# Side-chain swaps in a minibinder against a TF-B3 domain-containing protein

The target was a TF-B3 domain-containing protein from Saliceae, possibly just one domain of it.

Target sequence: MKEVTKTLITSDIERRLLLPENCLKNFPRGRETFLKIRDEDGIVWTFRCRIPPGKHSKPALYGEYWSIFVRKKGLKAGDIIVIVFNNVVAPAAGPGGDHFEIKVKKTSPETRN

Starting binder sequence: MDFKEFVKELFKEWYDEYSEEIKTEKNRLKLGYKFFKKNLDRIKKYFPEDTEEDIYDNMEDPFEHLYVQVVNQ

All structures and binding effects described here were predicted by computation, and none was measured in a laboratory.

Step 1. The starting binder received p.Asp54Met + p.Glu60Gln + p.Asp61Met, all in helix 3. Each acid had made salt bridges to the target: Asp54 to Arg50, Glu60 to Arg15 and Arg16, and Asp61 to Lys6 and Lys58. The calculation disfavored the variant, and the starting design remained the running best. No reliable pose emerged, plausibly because neutral side chains could not balance this basic surface, although the swaps' separate effects were unknown.

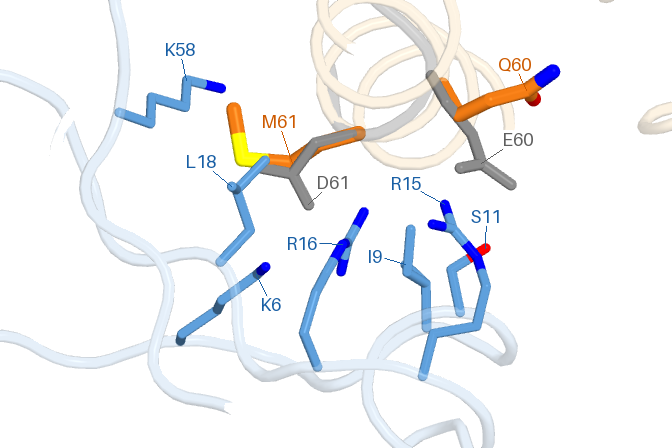
Binder swaps p.Asp61Met + p.Glu60Gln laid onto the earlier design's pose, with old side chains gray, new ones orange, and target residues including Lys6, Arg15, Arg16 and Lys58 blue. Dashes in these pictures mark polar contacts in a single prediction; a bond that most other predictions lack is treated as absent in the text.

Step 2. The swap p.Asp61Ala was tried alone. Besides bridging target Lys6 and Lys58, the aspartate had rested against Leu18, close to the like-charged Asp12. The result was inferior by the score and could not be placed with confidence. Pairing with the lysines was probably worth more than any relief from repulsion.

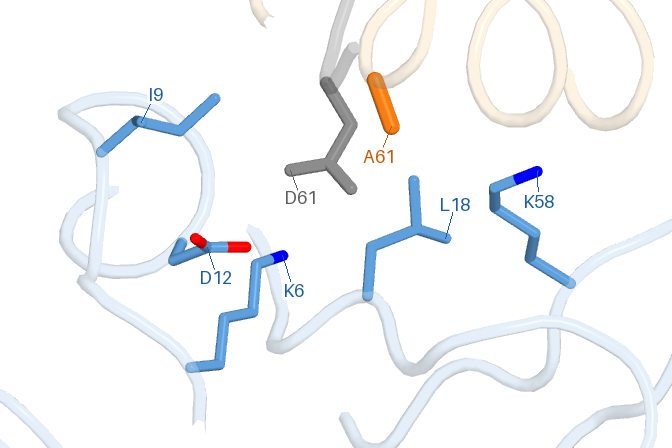
Binder swap p.Asp61Ala among target Lys6, Ile9, Asp12, Leu18 and Lys58.

Step 3. Also in helix 3, p.Asp57Arg replaced an acid that had paired with target Arg15 and Arg16 and leaned on Leu18. The modelled interface deteriorated. The binder's position became uncertain, and the likely cause was a positive charge facing the target's arginines.

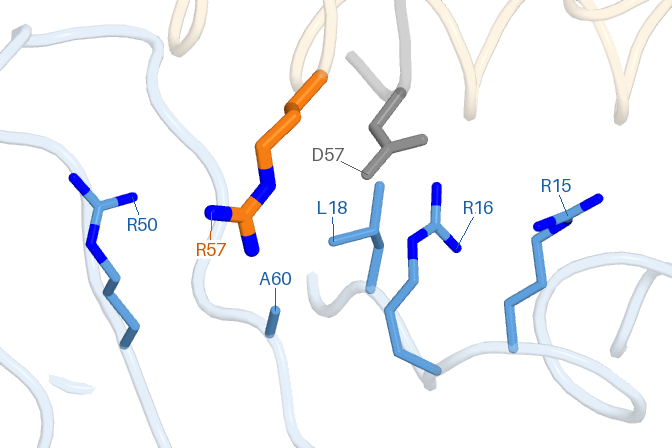
Binder swap p.Asp57Arg with target Arg15, Arg16, Leu18 and Arg50.

Step 4. Next came p.Glu49Arg + p.Asp50Lys + p.Glu53Ile. In the binder's loop before helix 3, Glu49 and Asp50 had lain against target Pro53, with Asp50 also hydrogen-bonding to the Gly54 backbone and Ser57. Binder Glu53, in the helix, had only grazed target Arg15. The calculation disfavored the set. There was no dependable pose to inspect, but exchanging acids for bases presumably suited this positive surface poorly.

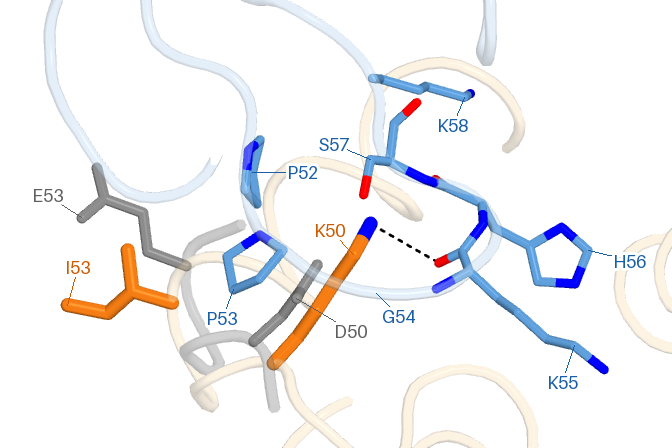
Binder swaps p.Asp50Lys + p.Glu53Ile beside the target loop from Pro52 to Lys58.

Step 5. Farther along helix 3, p.His65Gln + p.Val68Ile changed a histidine that had contacted target Thr7 and hydrogen-bonded to its backbone, and a valine with no persistent partner. The pair was superior by the score and became the running best. Gln65 kept the backbone bond and Ile68 just reached target Ile9, while binder Asn58 stopped packing against target Lys58. A flexible amide or the extra hydrophobic reach could have helped, but neither was tested alone.

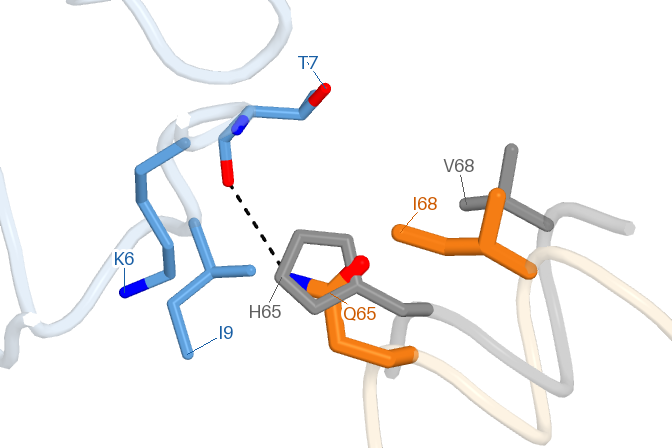
Binder swaps p.His65Gln + p.Val68Ile near target Lys6, Thr7 and Ile9.

Step 6. In the binder's loop, p.Phe47His exchanged the ring that had rested against target His56. The modelled interface deteriorated sharply. With no trustworthy pose, the cause remained unclear, though a smaller, more polar ring may have packed less well in this version of the binder.

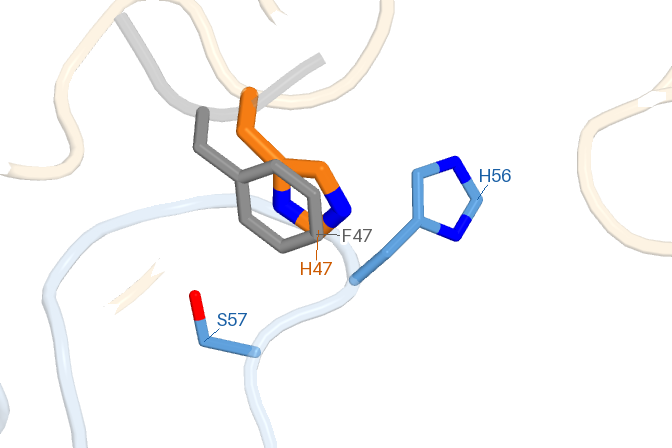
Binder swap p.Phe47His with target His56 and Ser57.

Step 7. The swap p.Pro62Asp replaced a helix 3 proline that had only brushed target Lys58. The calculation strongly favored it, and it joined the running best. Asp62 formed a salt bridge with that lysine. Binder Asn58 moved its hydrogen bond from the backbone of target Lys58 to that of His56, and its packing from Ser57 to Lys58, while binder Glu25 lost its packing against target Thr10. The new charge pair was the likeliest benefit, although removing a proline may also have steadied the helix.

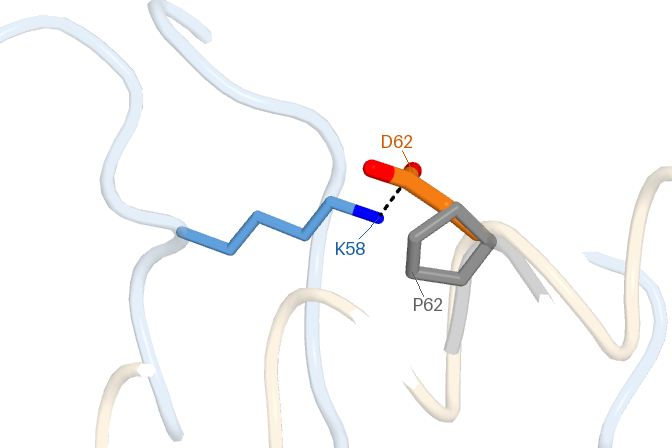
Binder swap p.Pro62Asp beside target Lys58.

Step 8. In helix 1, p.Phe3Gln replaced another ring lying against target His56. The variant was inferior by the score. Gln3 kept that contact, and new ones included a salt bridge from binder Lys4 to target Glu21. However, binder Phe47, Glu49 and Asp50 lost contacts with target His56, Pro53 and Ser57, respectively, suggesting that a loosened loop outweighed the gains.

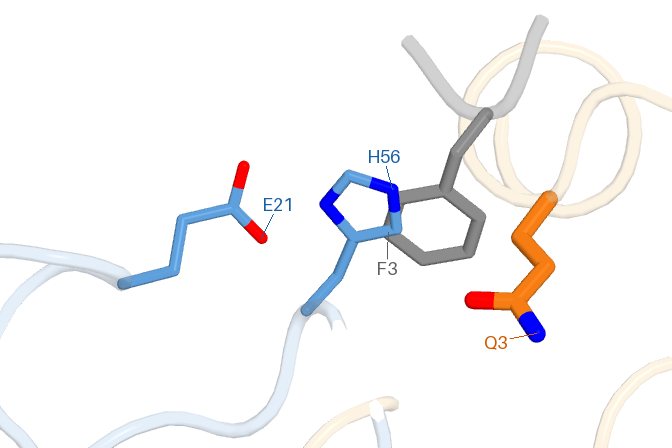
Binder swap p.Phe3Gln with target Glu21 and His56.

Step 9. The pair p.Glu25Leu + p.Asp50Ala altered hydrogen-bonding acids: Glu25 in helix 2 had bonded to target Thr10, and Asp50 to target Gly54 and Ser57. The modelled interface deteriorated. Leu25 merely lay against Thr10, Ala50 hardly reached target Pro53, and binder Glu60 lost its bridge to target Arg16. Neither new side chain could hydrogen-bond, which probably contributed.

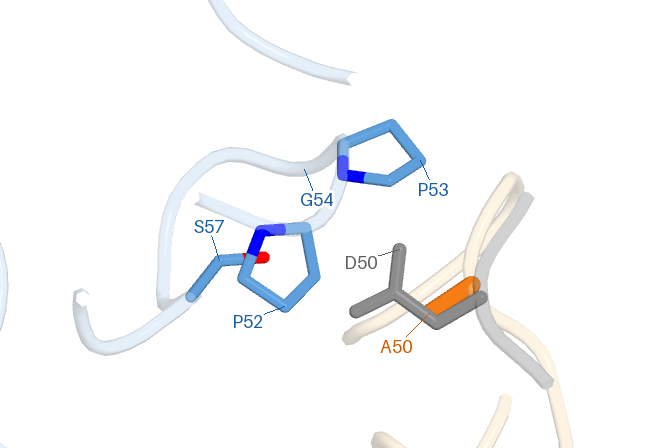
Binder swap p.Asp50Ala near target Pro52, Pro53, Gly54 and Ser57.

Step 10. This step combined p.Glu25Asp + p.Glu49Pro + p.Asp54Ala, at residues that had engaged target Thr10, Pro53, and both Arg50 and Pro52, respectively. The calculation disfavored it. The shorter Asp25 scarcely touched Thr10, Pro49 sat against target Pro53 and Gly54, and Ala54 retained only Pro52. Packing apparently did not repay the missing hydrogen bond and salt bridge.

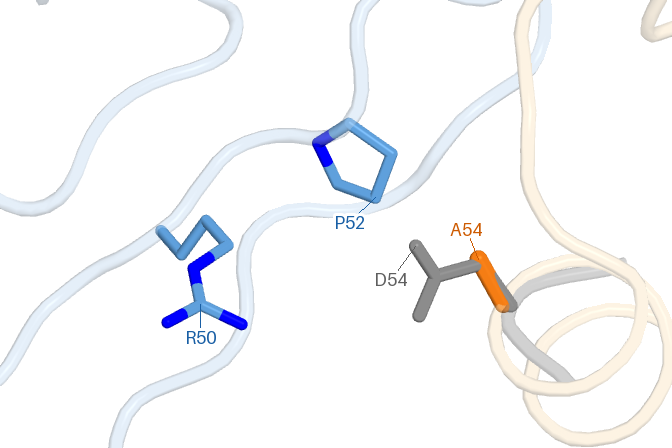
Binder swap p.Asp54Ala with target Arg50 and Pro52.

Step 11. In p.Phe47Met + p.Asn58Arg + p.Gln65Tyr, the phenylalanine had contacted target His56, the asparagine had bonded to the His56 backbone and touched Lys58, and the glutamine had bonded to the Thr7 backbone. The set was inferior by the score. Arg58 kept the asparagine's contacts and bridged to target Glu21, but brought positive charge near Lys58. Met47 only skimmed His56, Tyr65 found no lasting partner, and binder Asp50 released target Ser57. Any of these costs could have offset the new bridge.

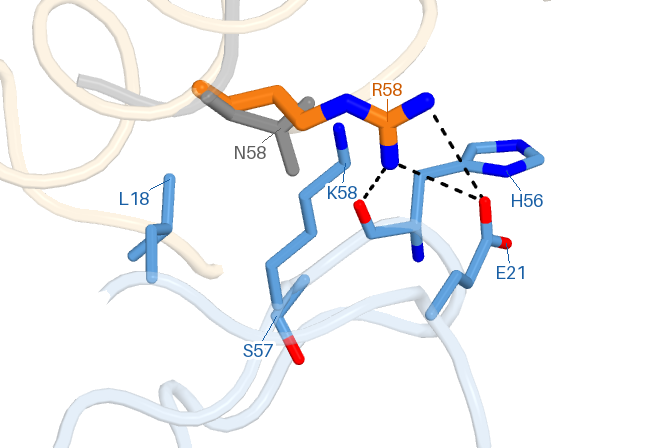
Binder swap p.Asn58Arg among target Leu18, Glu21, His56, Ser57 and Lys58.

Step 12. The single swap p.Asp54Thr changed the acid that had paired with target Arg50 and rested on Pro52. The calculation disfavored it. Thr54 preserved the packing without the salt bridge, and binder Asn58 shifted its bond back to the backbone of target Lys58. Consistent with the methionine and alanine variants, the charge at position 54 seemed to matter.

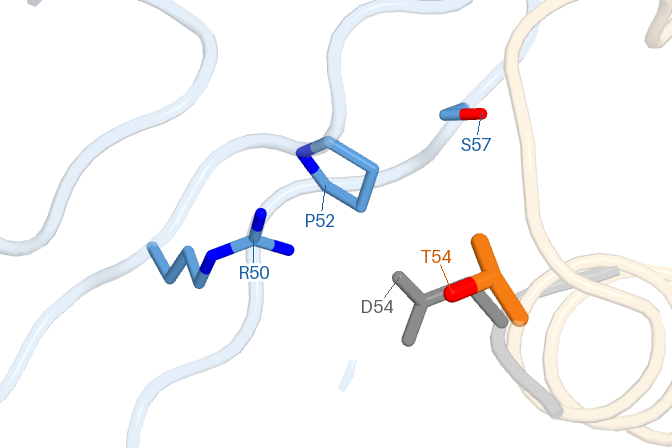
Binder swap p.Asp54Thr with target Arg50, Pro52 and Ser57.

Step 13. The set p.Phe3Gln + p.Glu17Leu + p.Phe47His replaced both rings that had lain against target His56, along with a helix 1 glutamate lacking any regular target contact. The modelled interface improved, and all three swaps entered the running best. Gln3 still met His56, His47 touched it only lightly, and Leu17 stayed off the target. The backbone of binder Asn58 gained a hydrogen bond to target Lys58, while binder Asp50 lost its bond to target Ser57. These contacts did not readily explain the result. Each phenylalanine swap had been disfavored alone, p.Phe47His before Asp62 was present, so their combination, the changed background or the helix-friendly leucine might have been responsible.

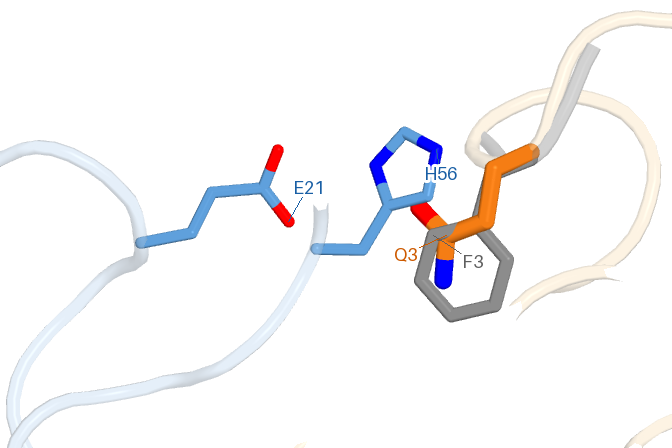
Binder swap p.Phe3Gln beside target Glu21 and His56.

Step 14. The swap p.Gln3His put a ring back at the helix 1 position touching target His56. It was inferior by the score. His3 held that contact and binder Asp50 regained target Ser57, but binder Asn58 traded its existing hydrogen bonds for a bond to the backbone of target Lys58. That rearrangement may have been the cost, though the contacts gave no clear answer.

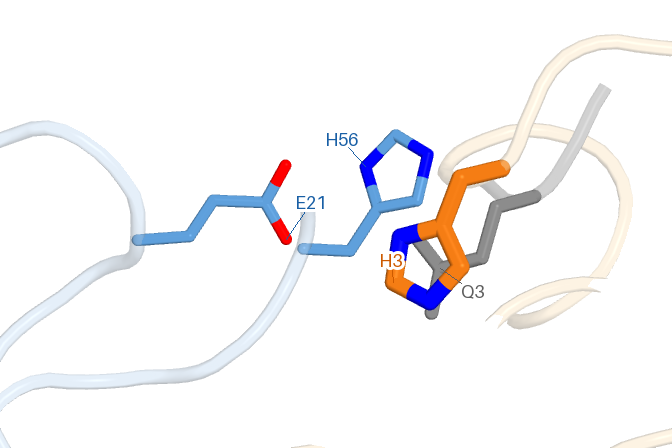
Binder swap p.Gln3His with target Glu21 and His56.

Step 15. In helix 2, p.Glu25Lys + p.Tyr46Met changed the hydrogen-bond partner of target Thr10 and a tyrosine that had grazed target His56. The calculation strongly disfavored the pair. Lys25 touched Thr10 without bonding, and Met46 made no consistent contact. Binder Asn58 rearranged as in step 14, and binder Glu60 lost target Arg16. Charge reversal facing a basic target was a plausible cause, but the tyrosine's removal could also have counted.

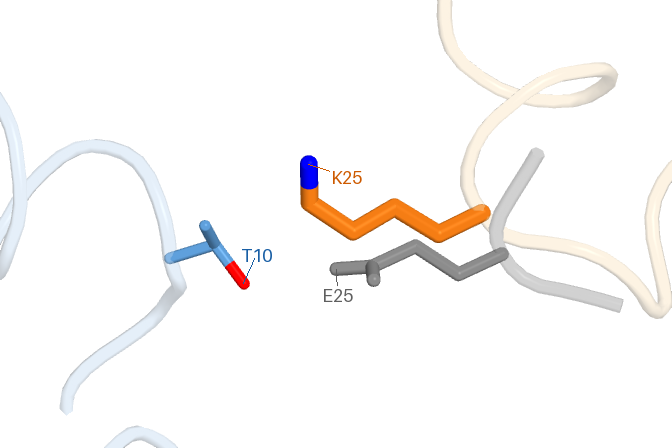
Binder swap p.Glu25Lys beside target Thr10.

Step 16. The swaps p.Glu25Tyr + p.Glu49Asp + p.Gln65Glu involved the partners of target Thr10, Pro53 and the Thr7 backbone, respectively. The modelled interface deteriorated markedly. Tyr25 lay against Thr10 and bonded to target Ser11, but Asp49 only brushed the target loop and Glu65 disengaged. Binder Ile68 lost its packing against Thr7, and the Asn58 backbone its bond to target Lys58. Extra negative charge apparently did not help everywhere, perhaps because glutamate, unlike glutamine, cannot donate a hydrogen bond to a backbone carbonyl.

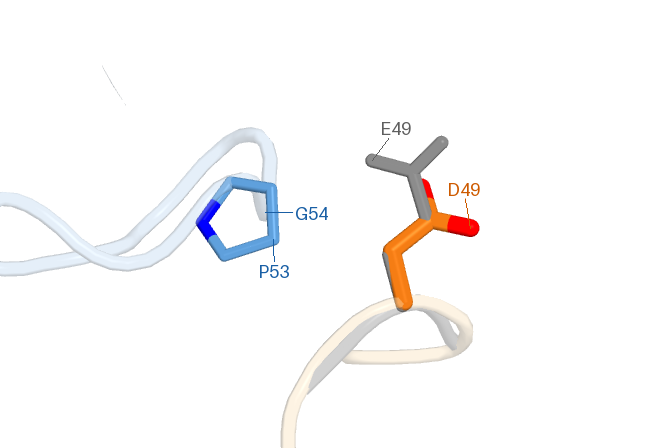
Binder swap p.Glu49Asp near target Pro53 and Gly54.

Step 17. With p.Glu49Val + p.Gln65Ala, the residues resting on target Pro53 and bonding to target Thr7 changed together. The result was inferior by the score. Val49 maintained its packing and binder Glu60 picked up target Ile9, but Ala65 had no stable contact and the binder's Asn58 backbone again released target Lys58. The lost hydrogen bonds offered the simplest explanation.

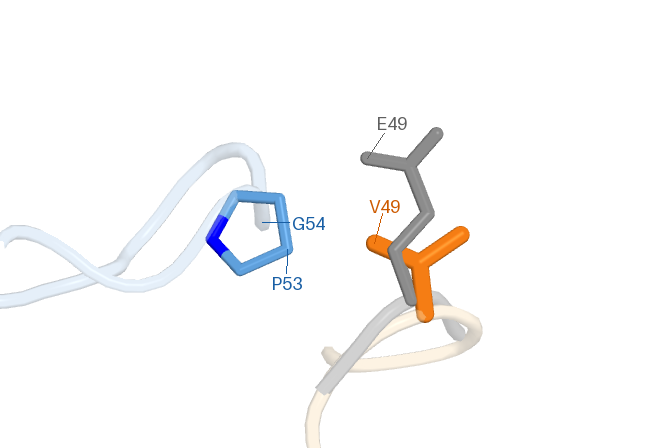
Binder swap p.Glu49Val with target Pro53 and Gly54.

Step 18. The pair p.Glu25Leu + p.Asp61Gln replaced the acid bonded to target Thr10 and the one bridging target Lys6 and Lys58. The calculation disfavored it by a wide margin. Leu25 only packed against Thr10, whereas Gln61 hydrogen-bonded to target Lys6, Ser11 and Asp12 and touched Ile9, Leu18 and Lys58. Yet the lysine salt bridges were gone, as were those from binder Glu60 to target Arg15 and Arg16. Neutral contacts seemed a poor substitute for that charged network.

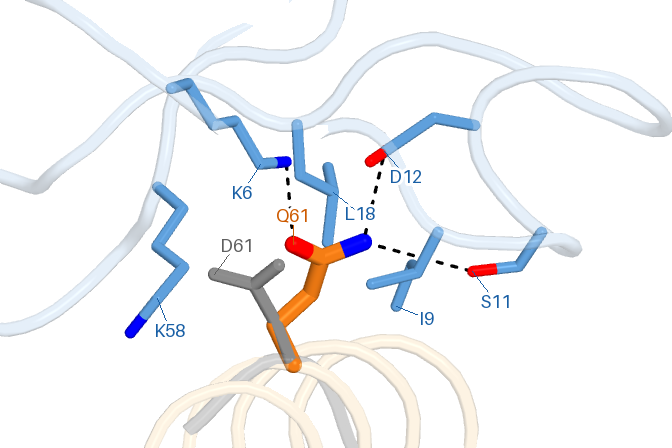
Binder swap p.Asp61Gln among target Lys6, Ile9, Ser11, Asp12, Leu18 and Lys58.

The best design overall came from step 13 and was far superior to the start by the score, with a confidently predicted interface. It carried p.Phe3Gln + p.Glu17Leu + p.Phe47His + p.Pro62Asp + p.His65Gln + p.Val68Ile.

Final binder sequence: MDQKEFVKELFKEWYDLYSEEIKTEKNRLKLGYKFFKKNLDRIKKYHPEDTEEDIYDNMEDDFEQLYIQVVNQ

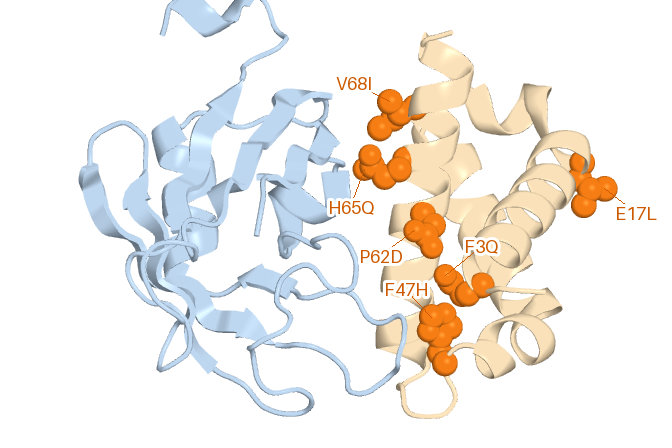
The whole final complex, with the target pale blue, the binder pale orange, and side chains that differ from the start as orange spheres.

Above all, the predictions favored an acidic helix 3 matched to the target's basic residues: binder Asp54 against Arg50, Asp57 and Glu60 against Arg15 and Arg16, Asp61 against Lys6 and Lys58, and Asp62 against Lys58. Around that core, the favored designs kept hydrogen bonds from binder Glu25 to target Thr10, and from binder Asp50, Asn58 and Gln65 to the target backbone at Gly54, His56 and Thr7, although the evidence for these came from combined swaps. Binder Glu49, Glu64 and Ile68 supplied packing against target Pro53, Ile9 and Thr7, respectively. Near target His56, the polar Gln3 and His47 were favored only together and alongside Leu17. The predictions argued against neutralizing or reversing the binder's salt-bridging acids, adding an acid with no basic partner, and giving up hydrogen bonds for nonpolar contact alone.